Side-chain changes in an antibody Fv modelled against a TusE/DsrC/DsvC family sulfur relay protein

Target, from Desulfobulbaceae: MATIEHNGKSYNVDEDGFLTKGMEEWDQGWVEYVKSVEGISELTDEHNKVINTLQDYYKKNGIAPMVRILSKTTGFPLKRIYELFPSGPGKGACKMAGLPKPTGCV

Starting Fv: VH: QVQLQQSGAELVKPGASVKLSCKASGYTFTVFEMHWVKQRPGQGLEWIGEIYSGNGDTNYNQIFEGKATLTVDKSSTTAYLQLSSLTSEDSAVYYCAREGEMHLVFAYWGQGTSVTVSS VL: DIVMTQSPSSLTVTAGEKVTMTCKSSQSFSLSDKFGNALTWYQQIPGQPPKLLIYWESNRYSGVPDRFTGSGSGTDFTLTISSVQAEDLAVYYCQNHLYDPITFGVGTKLELK

Predicted complex (target, then binder):
């Protein structure tokens, strides 16, 4: 259990840096924090599409999608998703989207 | 526990169709894809295609388009593979397989269904 | 389609020997410096379905003995069995799951004398 400070707001995270309350704590400030930690120079429409897709899928299903499902739903090739998020769909994309630490999204 | 229980062996004539089933249990069926894999006697593995159990969307290996049709029934948590216009080349064991929680792998496999097309 | 080339096609060895088999892919399986390689190995014992053995190049699946080691990078991958046991008699397949369509190597058959 730890606290992350970014732009005047505190975020509660687990030992792997995921929001402990998930999307309840999620906001644009969290997105910008994860962007900086991941070293992503600019969030593009492609990044935002992945994030929105993850959030919508999780709200609907209670679990993060498998990466092939994410690929199909976004229309992005699997390798492109790994390119967009240097730490991958789990530690990168799911974390940025405010999902809990996934078992099905690496 | 994840389990994939496949239907029994099929002996069919050329030109017929057959529909194989894969009953899934031990997980939330609608949040995973189901894959199908063909293995001819004494030969390797060929991926047929995948179906998202949540909405029925499919993606086929090009060599099986027109031959294979994948469907699901969410209420019975069962995936189906239909093979049409059967020939001796379709004689094989057919497996259903589910992706693992770790990505890009088939962690769970059905026991296989033998299809024999007898001329 | 991604071609997975396995060699040798078969191996005949004595129990306790070390064996090495290879898998070469027509495209790189490297995802990033951080992730390594998305290459999977399966074991298929005669009369059984394939079983997941090694995932993401070098990770042993649950219950897989530590005598099985996966290694390699990019397009060249190796499966090693440090001391072959009688129950290791099987065909071993490598898999492309990263690129569409999913493809498998033709397999390496391991036989014991």
């Amino acid at each position: 259990m730890a606290t992350i400070e970014h732009n005047g707001k505190s975020y509660n995270v687990d030992e792997d840096g995921f929001l402990t309350k998930g999307m309840e704590e999620w906001d644009q400030g969290w997105v910008e924090y994860v962007k900086s930690v991941e070293g992503i120079s600019e969030l593009t429409d492609e990044h935002n599409k992945v994030i929105n897709t993850l959030q919508d899928y999780y709200k609907k299903n209670g679990i993060a999608p498998m990466v092939r499902i994410l690929s199909k739903t976004t229309g992005f090739p699997l390798k492109r998703i790994y390119e967009l998020f240097p730490s991958g769909p789990g530690k990168g994309a799911c974390k940025m989207a405010g999902l809990p630490k996934p078992t099905g999204c690496v | 526990q994840v389990q994939l229980q496949q239907s029994g062996a099929e002996l069919v004539k050329p030109g017929a169709s057959v529909k194989l089933s894969c009953k899934a249990s031990g997980y939330t069926f609608t949040v995973f894809e189901m894959h199908w894999v063909k293995q001819r006697p004494g030969q390797g593995l060929e991926w047929i295609g995948e179906i998202y159990s949540g909405n029925g969307d499919t993606n086929y290996n090009q060599i099986f388009e027109g031959k294979a049709t994948l469907t699901v029934d969410k209420s019975s948590t069962t995936a189906y593979l239909q093979l049409s216009s059967l020939t001796s080349e379709d004689s094989a064991v057919y497996y259903c397989a589910r992706e693992g929680e770790m990505h890009l792998v088939f962690a769970y496999w059905g026991q296989g269904t033998s299809v024999t097309v007898s001329s | 389609d991604i071609v997975m080339t396995q060699s040798p096609s078969s191996l005949t060895v004595t129990a306790g020997e070390k064996v090495t088999m290879t898998c070469k892919s027509s495209q790189s399986f490297s995802l990033s410096d951080k992730f390594g390689n998305a290459l999977t190995w399966y074991q298929q014992i005669p009369g059984q379905p394939p079983k997941l053995l090694i995932y993401w190049e070098s990770n042993r699946y649950s219950g897989v003995p530590d005598r099985f080691t996966g290694s390699g990078s990019g397009t060249d991958f190796t499966l090693t069995i440090s001391s072959v046991q009688a129950e290791d008699l099987a065909v071993y397949y490598c898999q492309n799951h990263l690129y569409d369509p999913i493809t498998f190597g033709v397999g390496t058959k391991l036989e014991l004398k």

The site combined helical residues of the target, including Tyr57, Arg68, Ile69, Lys72 and Tyr82, with neighbouring loops and the C-terminal stretch ending at Val106. Antibody residues carry the prefix H: (heavy) or L: (light) and are numbered sequentially along each chain; target residues have no prefix. All structures and binding effects described here were computed, and none was measured. Each design was made from, and compared with, the best design so far.

In design 1, L:L31Y was predicted to weaken affinity greatly. L:Leu31, in CDR-L1, had packed against Tyr82, but with tyrosine there the complex could not be placed reliably. The leucine's fit against the target ring may have mattered, although there were no dependable new contacts to show why.

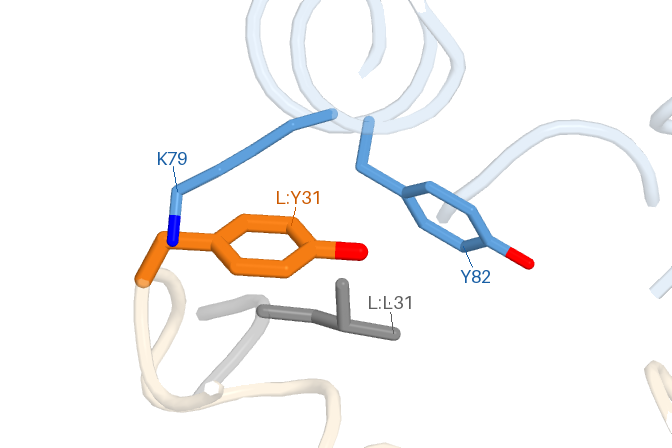
L:L31Y laid onto the earlier pose near Lys79 and Tyr82, with the old side chain gray, the new one orange and target residues blue. Each close-up shows one of several predicted models, with close polar atoms joined by dashes; only those that persist from model to model count as bonds in the text.

In design 2, H:H103V lowered predicted binding. H:His103, in CDR-H3, had packed against Val67 and hydrogen-bonded to the backbone of Val106, whereas valine only grazed Gly104 and Cys105. The pose shifted, bringing H:Phe32 to Ile63 and H:Glu101 to Pro102 and Thr103, but breaking the backbone hydrogen bond from L:Ser30 to Lys79. Valine probably lacked both the reach and the polar group needed here.

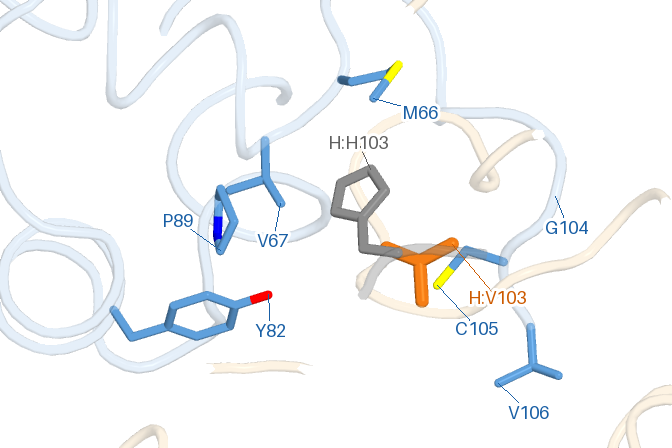
H:H103V among target residues including Val67, Gly104, Cys105 and Val106.

For design 3, H:E50L, the computed verdict was no real difference. H:Glu50, in CDR-H2, had formed a salt bridge with Arg68. Leucine instead packed against Arg68 and Ile69, and the backbone of H:Thr58 gained a hydrogen bond to Lys72. These contacts may have offset the lost charge pair. The change was not kept.

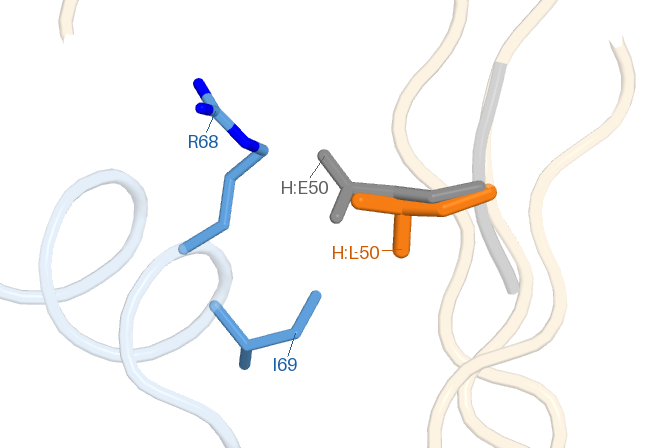
H:E50L beside Arg68 and Ile69, with the old binder laid onto the new pose.

With H:M102H applied in design 4, binding was expected to be maintained. H:Met102, in CDR-H3, had only brushed Val106, and histidine made no lasting contact with the target, although H:Phe32 gained packing against Gly104. In this pose the side chain apparently had little to lose. Methionine was retained.

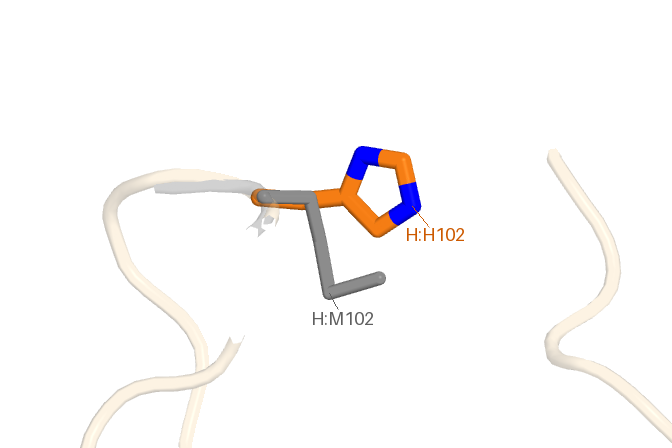
H:M102H, with the old binder laid onto the new pose and no target residue close enough to be drawn.

With H:E101Q in design 5, predicted binding came out stronger than for the best design so far. H:Glu101, in CDR-H3, had made only glancing contact with Gly104 and Val106. Glutamine hydrogen-bonded to the backbone of Ala64, and its own backbone paired with that of Val67. Its neutral amide can donate hydrogen bonds to backbone carbonyls, which a carboxylate cannot, and this plausibly favored the new arrangement.

The pose shifted, so that H:Glu99 packed against Met66 and H:Met102 against Pro89 and Gly90. Meanwhile Arg68 lost its hydrogen bond to the L:His97 backbone, its salt bridge with L:Asp100 and its packing with L:Ile102. The change was carried forward.

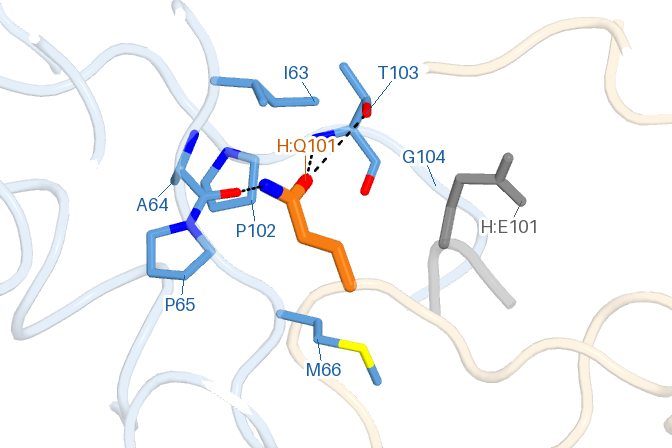
H:E101Q among target residues including Ala64, Met66, Thr103 and Gly104.

Design 6, H:Q101L, was a large predicted regression. The hydrogen bonds of H:Gln101 to the Ala64 and Val67 backbones disappeared, and leucine merely skimmed Thr103, Gly104 and Val106. The salt bridge between L:Asp100 and Arg68 returned but did not compensate. Since leucine is also neutral, the benefit of glutamine probably came from its amide rather than from removal of the charge alone.

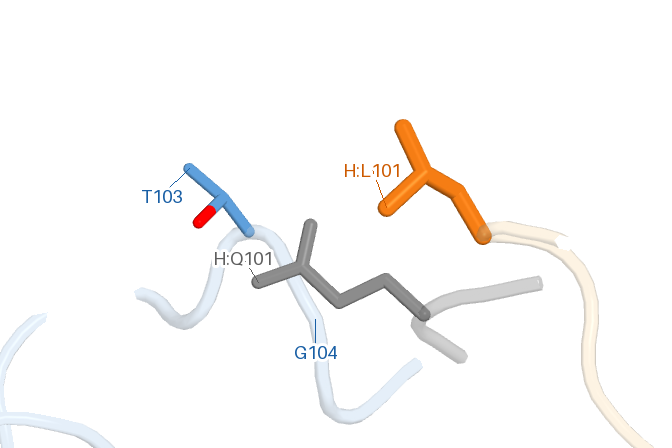
H:Q101L beside Thr103 and Gly104, with the old binder laid onto the new pose.

In design 7, L:L31W was predicted to weaken affinity severely. L:Leu31 had still rested against Tyr82 in the shifted pose, and tryptophan, like tyrosine before it, left no trustworthy model of the complex. A larger aromatic surface was apparently no substitute for the branched aliphatic side chain.

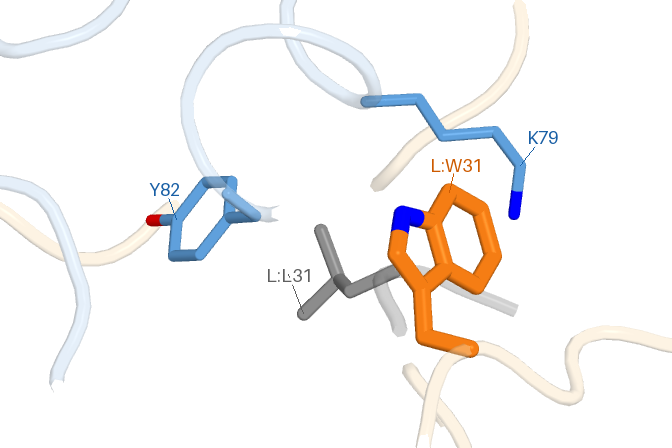
L:L31W laid onto the earlier pose near Lys79 and Tyr82.

In design 8, H:V31L kept predicted binding steady. H:Val31, in CDR-H1, had packed against Tyr57 and Ile63. Leucine kept Ile63 and exchanged Tyr57 for Asn61, while the salt bridge between H:Glu50 and Arg68 was lost. The patch seemed to tolerate a slightly longer aliphatic side chain without rewarding it, and valine stayed.

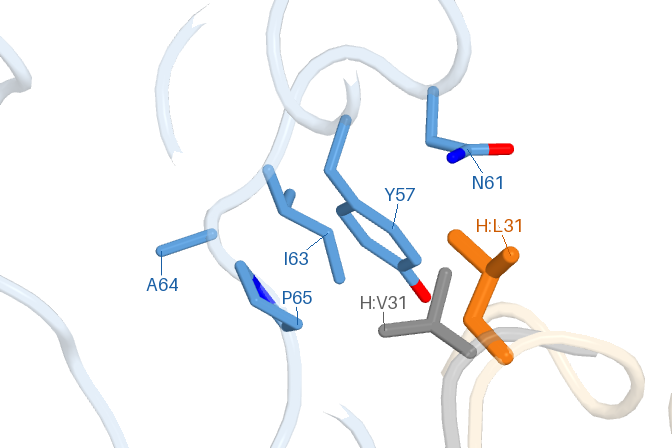
H:V31L among target residues including Tyr57, Asn61 and Ile63.

For design 9, L:L31S, the computed verdict was much worse. Replacing the leucine that packed against Tyr82 with a small polar residue again gave no reliable pose. Excess bulk therefore could not explain every result at this position. Taken together, the substitutions suggested a need for a nonpolar side chain close to leucine in size and shape.

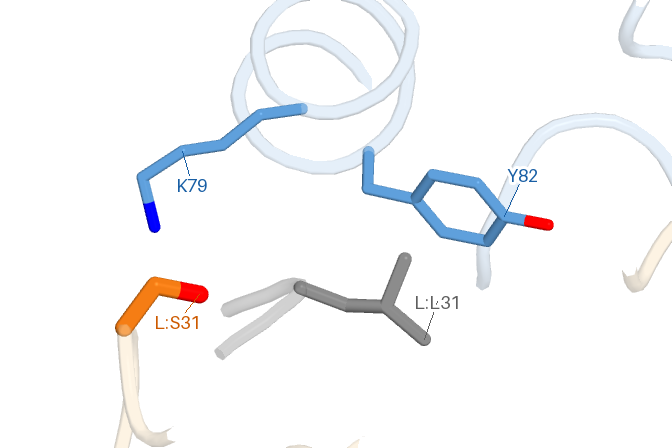
L:L31S laid onto the earlier pose near Lys79 and Tyr82.

With H:T30R applied in design 10, binding was expected to be enhanced. H:Thr30, in CDR-H1, had scarcely reached Tyr57, whereas arginine hydrogen-bonded to the backbone of Asn61. Its long side chain and donor-rich guanidinium group probably let it reach a carbonyl inaccessible to threonine, with no contact lost elsewhere. The change was carried forward alongside H:E101Q.

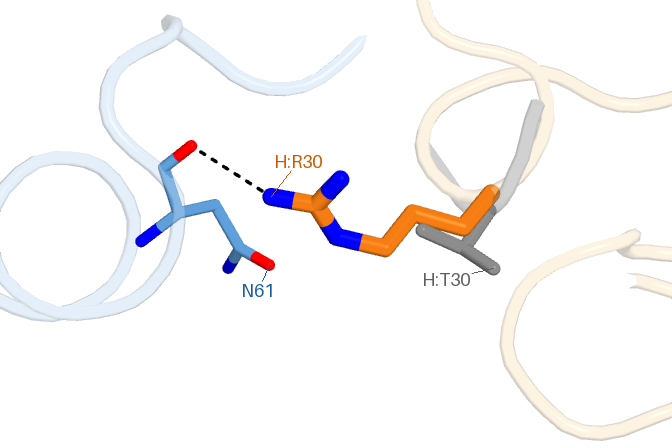
H:T30R beside Asn61.

With H:M102F in design 11, predicted binding came out far weaker than for the best design so far. H:Met102 now packed against Val67, Pro89, Gly90 and Pro102, and its backbone hydrogen-bonded to Tyr82. Phenylalanine packed only against Val106. L:Leu31 and L:Leu98 gained contact with Lys79, but H:Gln101 lost its hydrogen bond to Gly104, H:Ala107 left Cys105 and L:Tyr55 left Val106. A rigid ring probably could not fit where flexible methionine did. Histidine had been tolerated here, but in the earlier pose, when the position was hardly engaged.

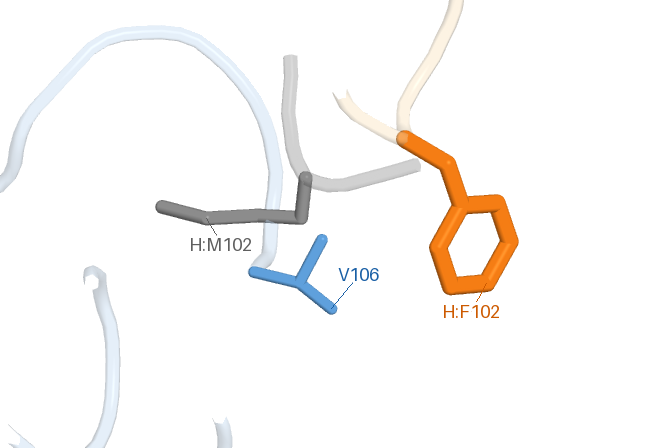
H:M102F beside Val106, with the old binder laid onto the new pose.

Design 12, H:V31F, was a predicted regression. Like leucine, phenylalanine packed against Asn61 and Ile63 where valine had met Tyr57 and Ile63. H:Leu104 gained Tyr82 and L:Leu98 gained Lys79, while H:Ala107 lost Cys105. The local contacts did not explain why it fared worse than leucine, though the ring may have been too bulky.

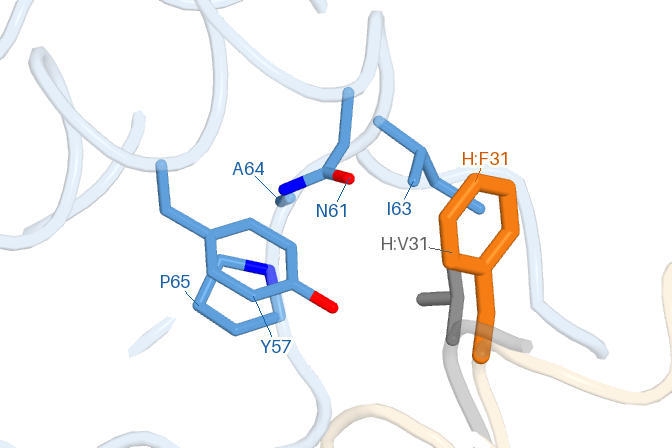
H:V31F among target residues including Tyr57, Asn61 and Ile63.

In design 13, H:E33L was predicted to leave affinity about as it was. H:Glu33, in CDR-H1, had packed against Met66 and Ile69 and formed a salt bridge with Lys72. Leucine gave up the bridge, kept the packing and added Arg68. Elsewhere, H:Met102 lost Val67, and H:Ala107 and L:Tyr61 lost Cys105. Nonpolar contact seemed able to stand in for the charge, and the change was not kept.

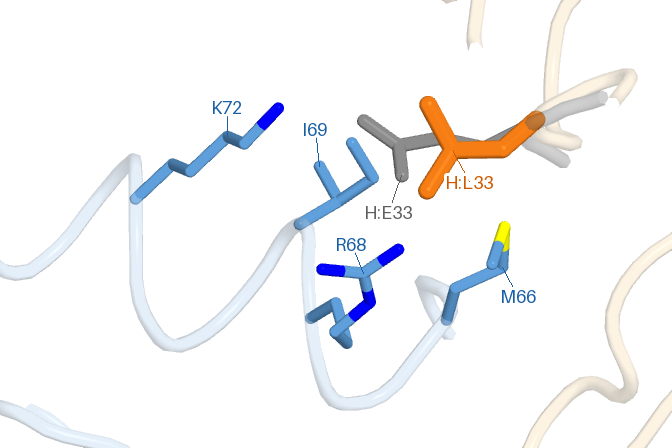
H:E33L beside Met66, Arg68, Ile69 and Lys72.

In design 14, H:E99V sharply lowered predicted binding. H:Glu99, in CDR-H3, had packed against Met66 and Arg68 and formed a salt bridge with the latter, whereas valine held no stable contact. H:Glu33 and H:Glu50 also lost their bridges to Lys72, and H:Glu33 left Ile69. New contacts of H:Glu50 with Arg68, H:Gln101 with Thr103 and H:Met102 with Pro65 did not make up the loss. Glutamate probably helped hold this basic patch in place, although valine removed length and charge together.

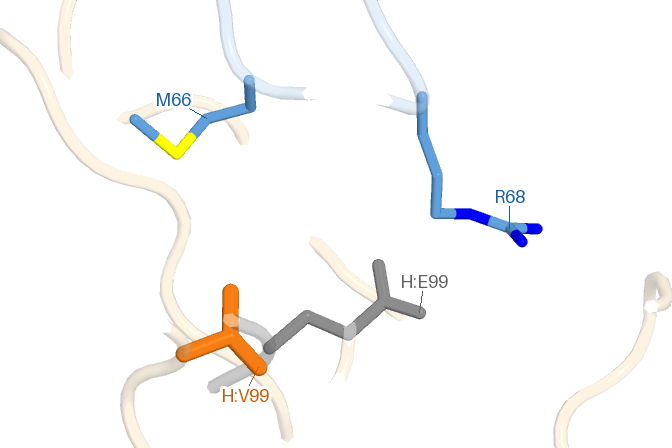
H:E99V beside Met66 and Arg68.

For design 15, L:S30L, the computed verdict was no appreciable difference. L:Ser30, in CDR-L1, had hydrogen-bonded to Lys79 through its backbone, and leucine did the same. A main-chain contact can survive a side-chain replacement, which likely explained the tolerance. Serine was retained.

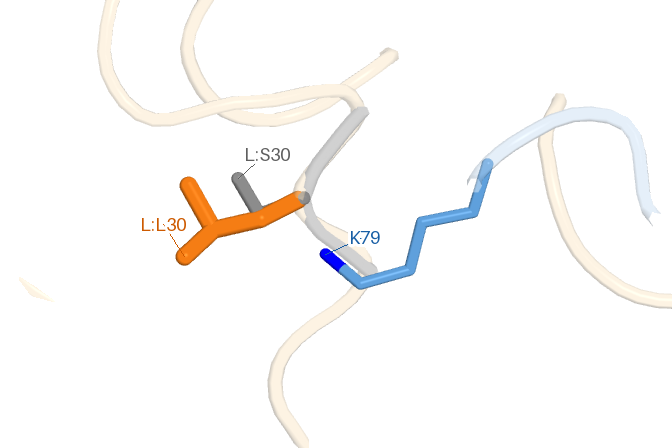
L:S30L beside Lys79.

The best design overall was design 10, which carried H:T30R/E101Q. It had a confidently modelled interface and was predicted to bind far better than the starting Fv.

Final Fv: VH: QVQLQQSGAELVKPGASVKLSCKASGYTFRVFEMHWVKQRPGQGLEWIGEIYSGNGDTNYNQIFEGKATLTVDKSSTTAYLQLSSLTSEDSAVYYCAREGQMHLVFAYWGQGTSVTVSS VL: DIVMTQSPSSLTVTAGEKVTMTCKSSQSFSLSDKFGNALTWYQQIPGQPPKLLIYWESNRYSGVPDRFTGSGSGTDFTLTISSVQAEDLAVYYCQNHLYDPITFGVGTKLELK

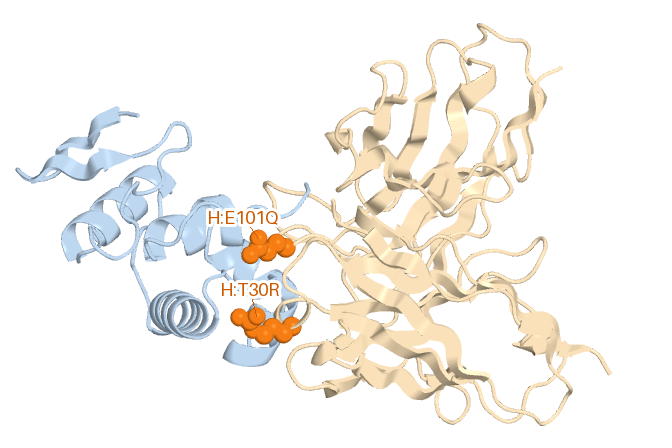
The final complex, with the target pale blue, the binder pale orange and the side chains that differ from the start shown as orange spheres.

Overall, the predictions favored side chains that donate hydrogen bonds to the target's backbone: H:Arg30 at Asn61, H:Gln101 at Ala64, Thr103 and Gly104, and H:His103 at Val106. They also favored a flexible nonpolar residue at H:102 against Val67, Pro89, Gly90 and Pro102, leucine at L:31 against Tyr82, and a modest aliphatic residue at H:31 against Ile63. Among the acids facing Arg68 and Lys72, H:Glu99 appeared important, whereas H:Glu33 and, in the starting pose, H:Glu50 could each give way to leucine that packed there instead. L:30 contributed through its backbone and accepted either serine or leucine. The predictions argued against aromatic rings at L:31, H:31 and the engaged H:102, against serine at L:31, and against aliphatic replacements for the polar side chains at H:99, H:101 and H:103.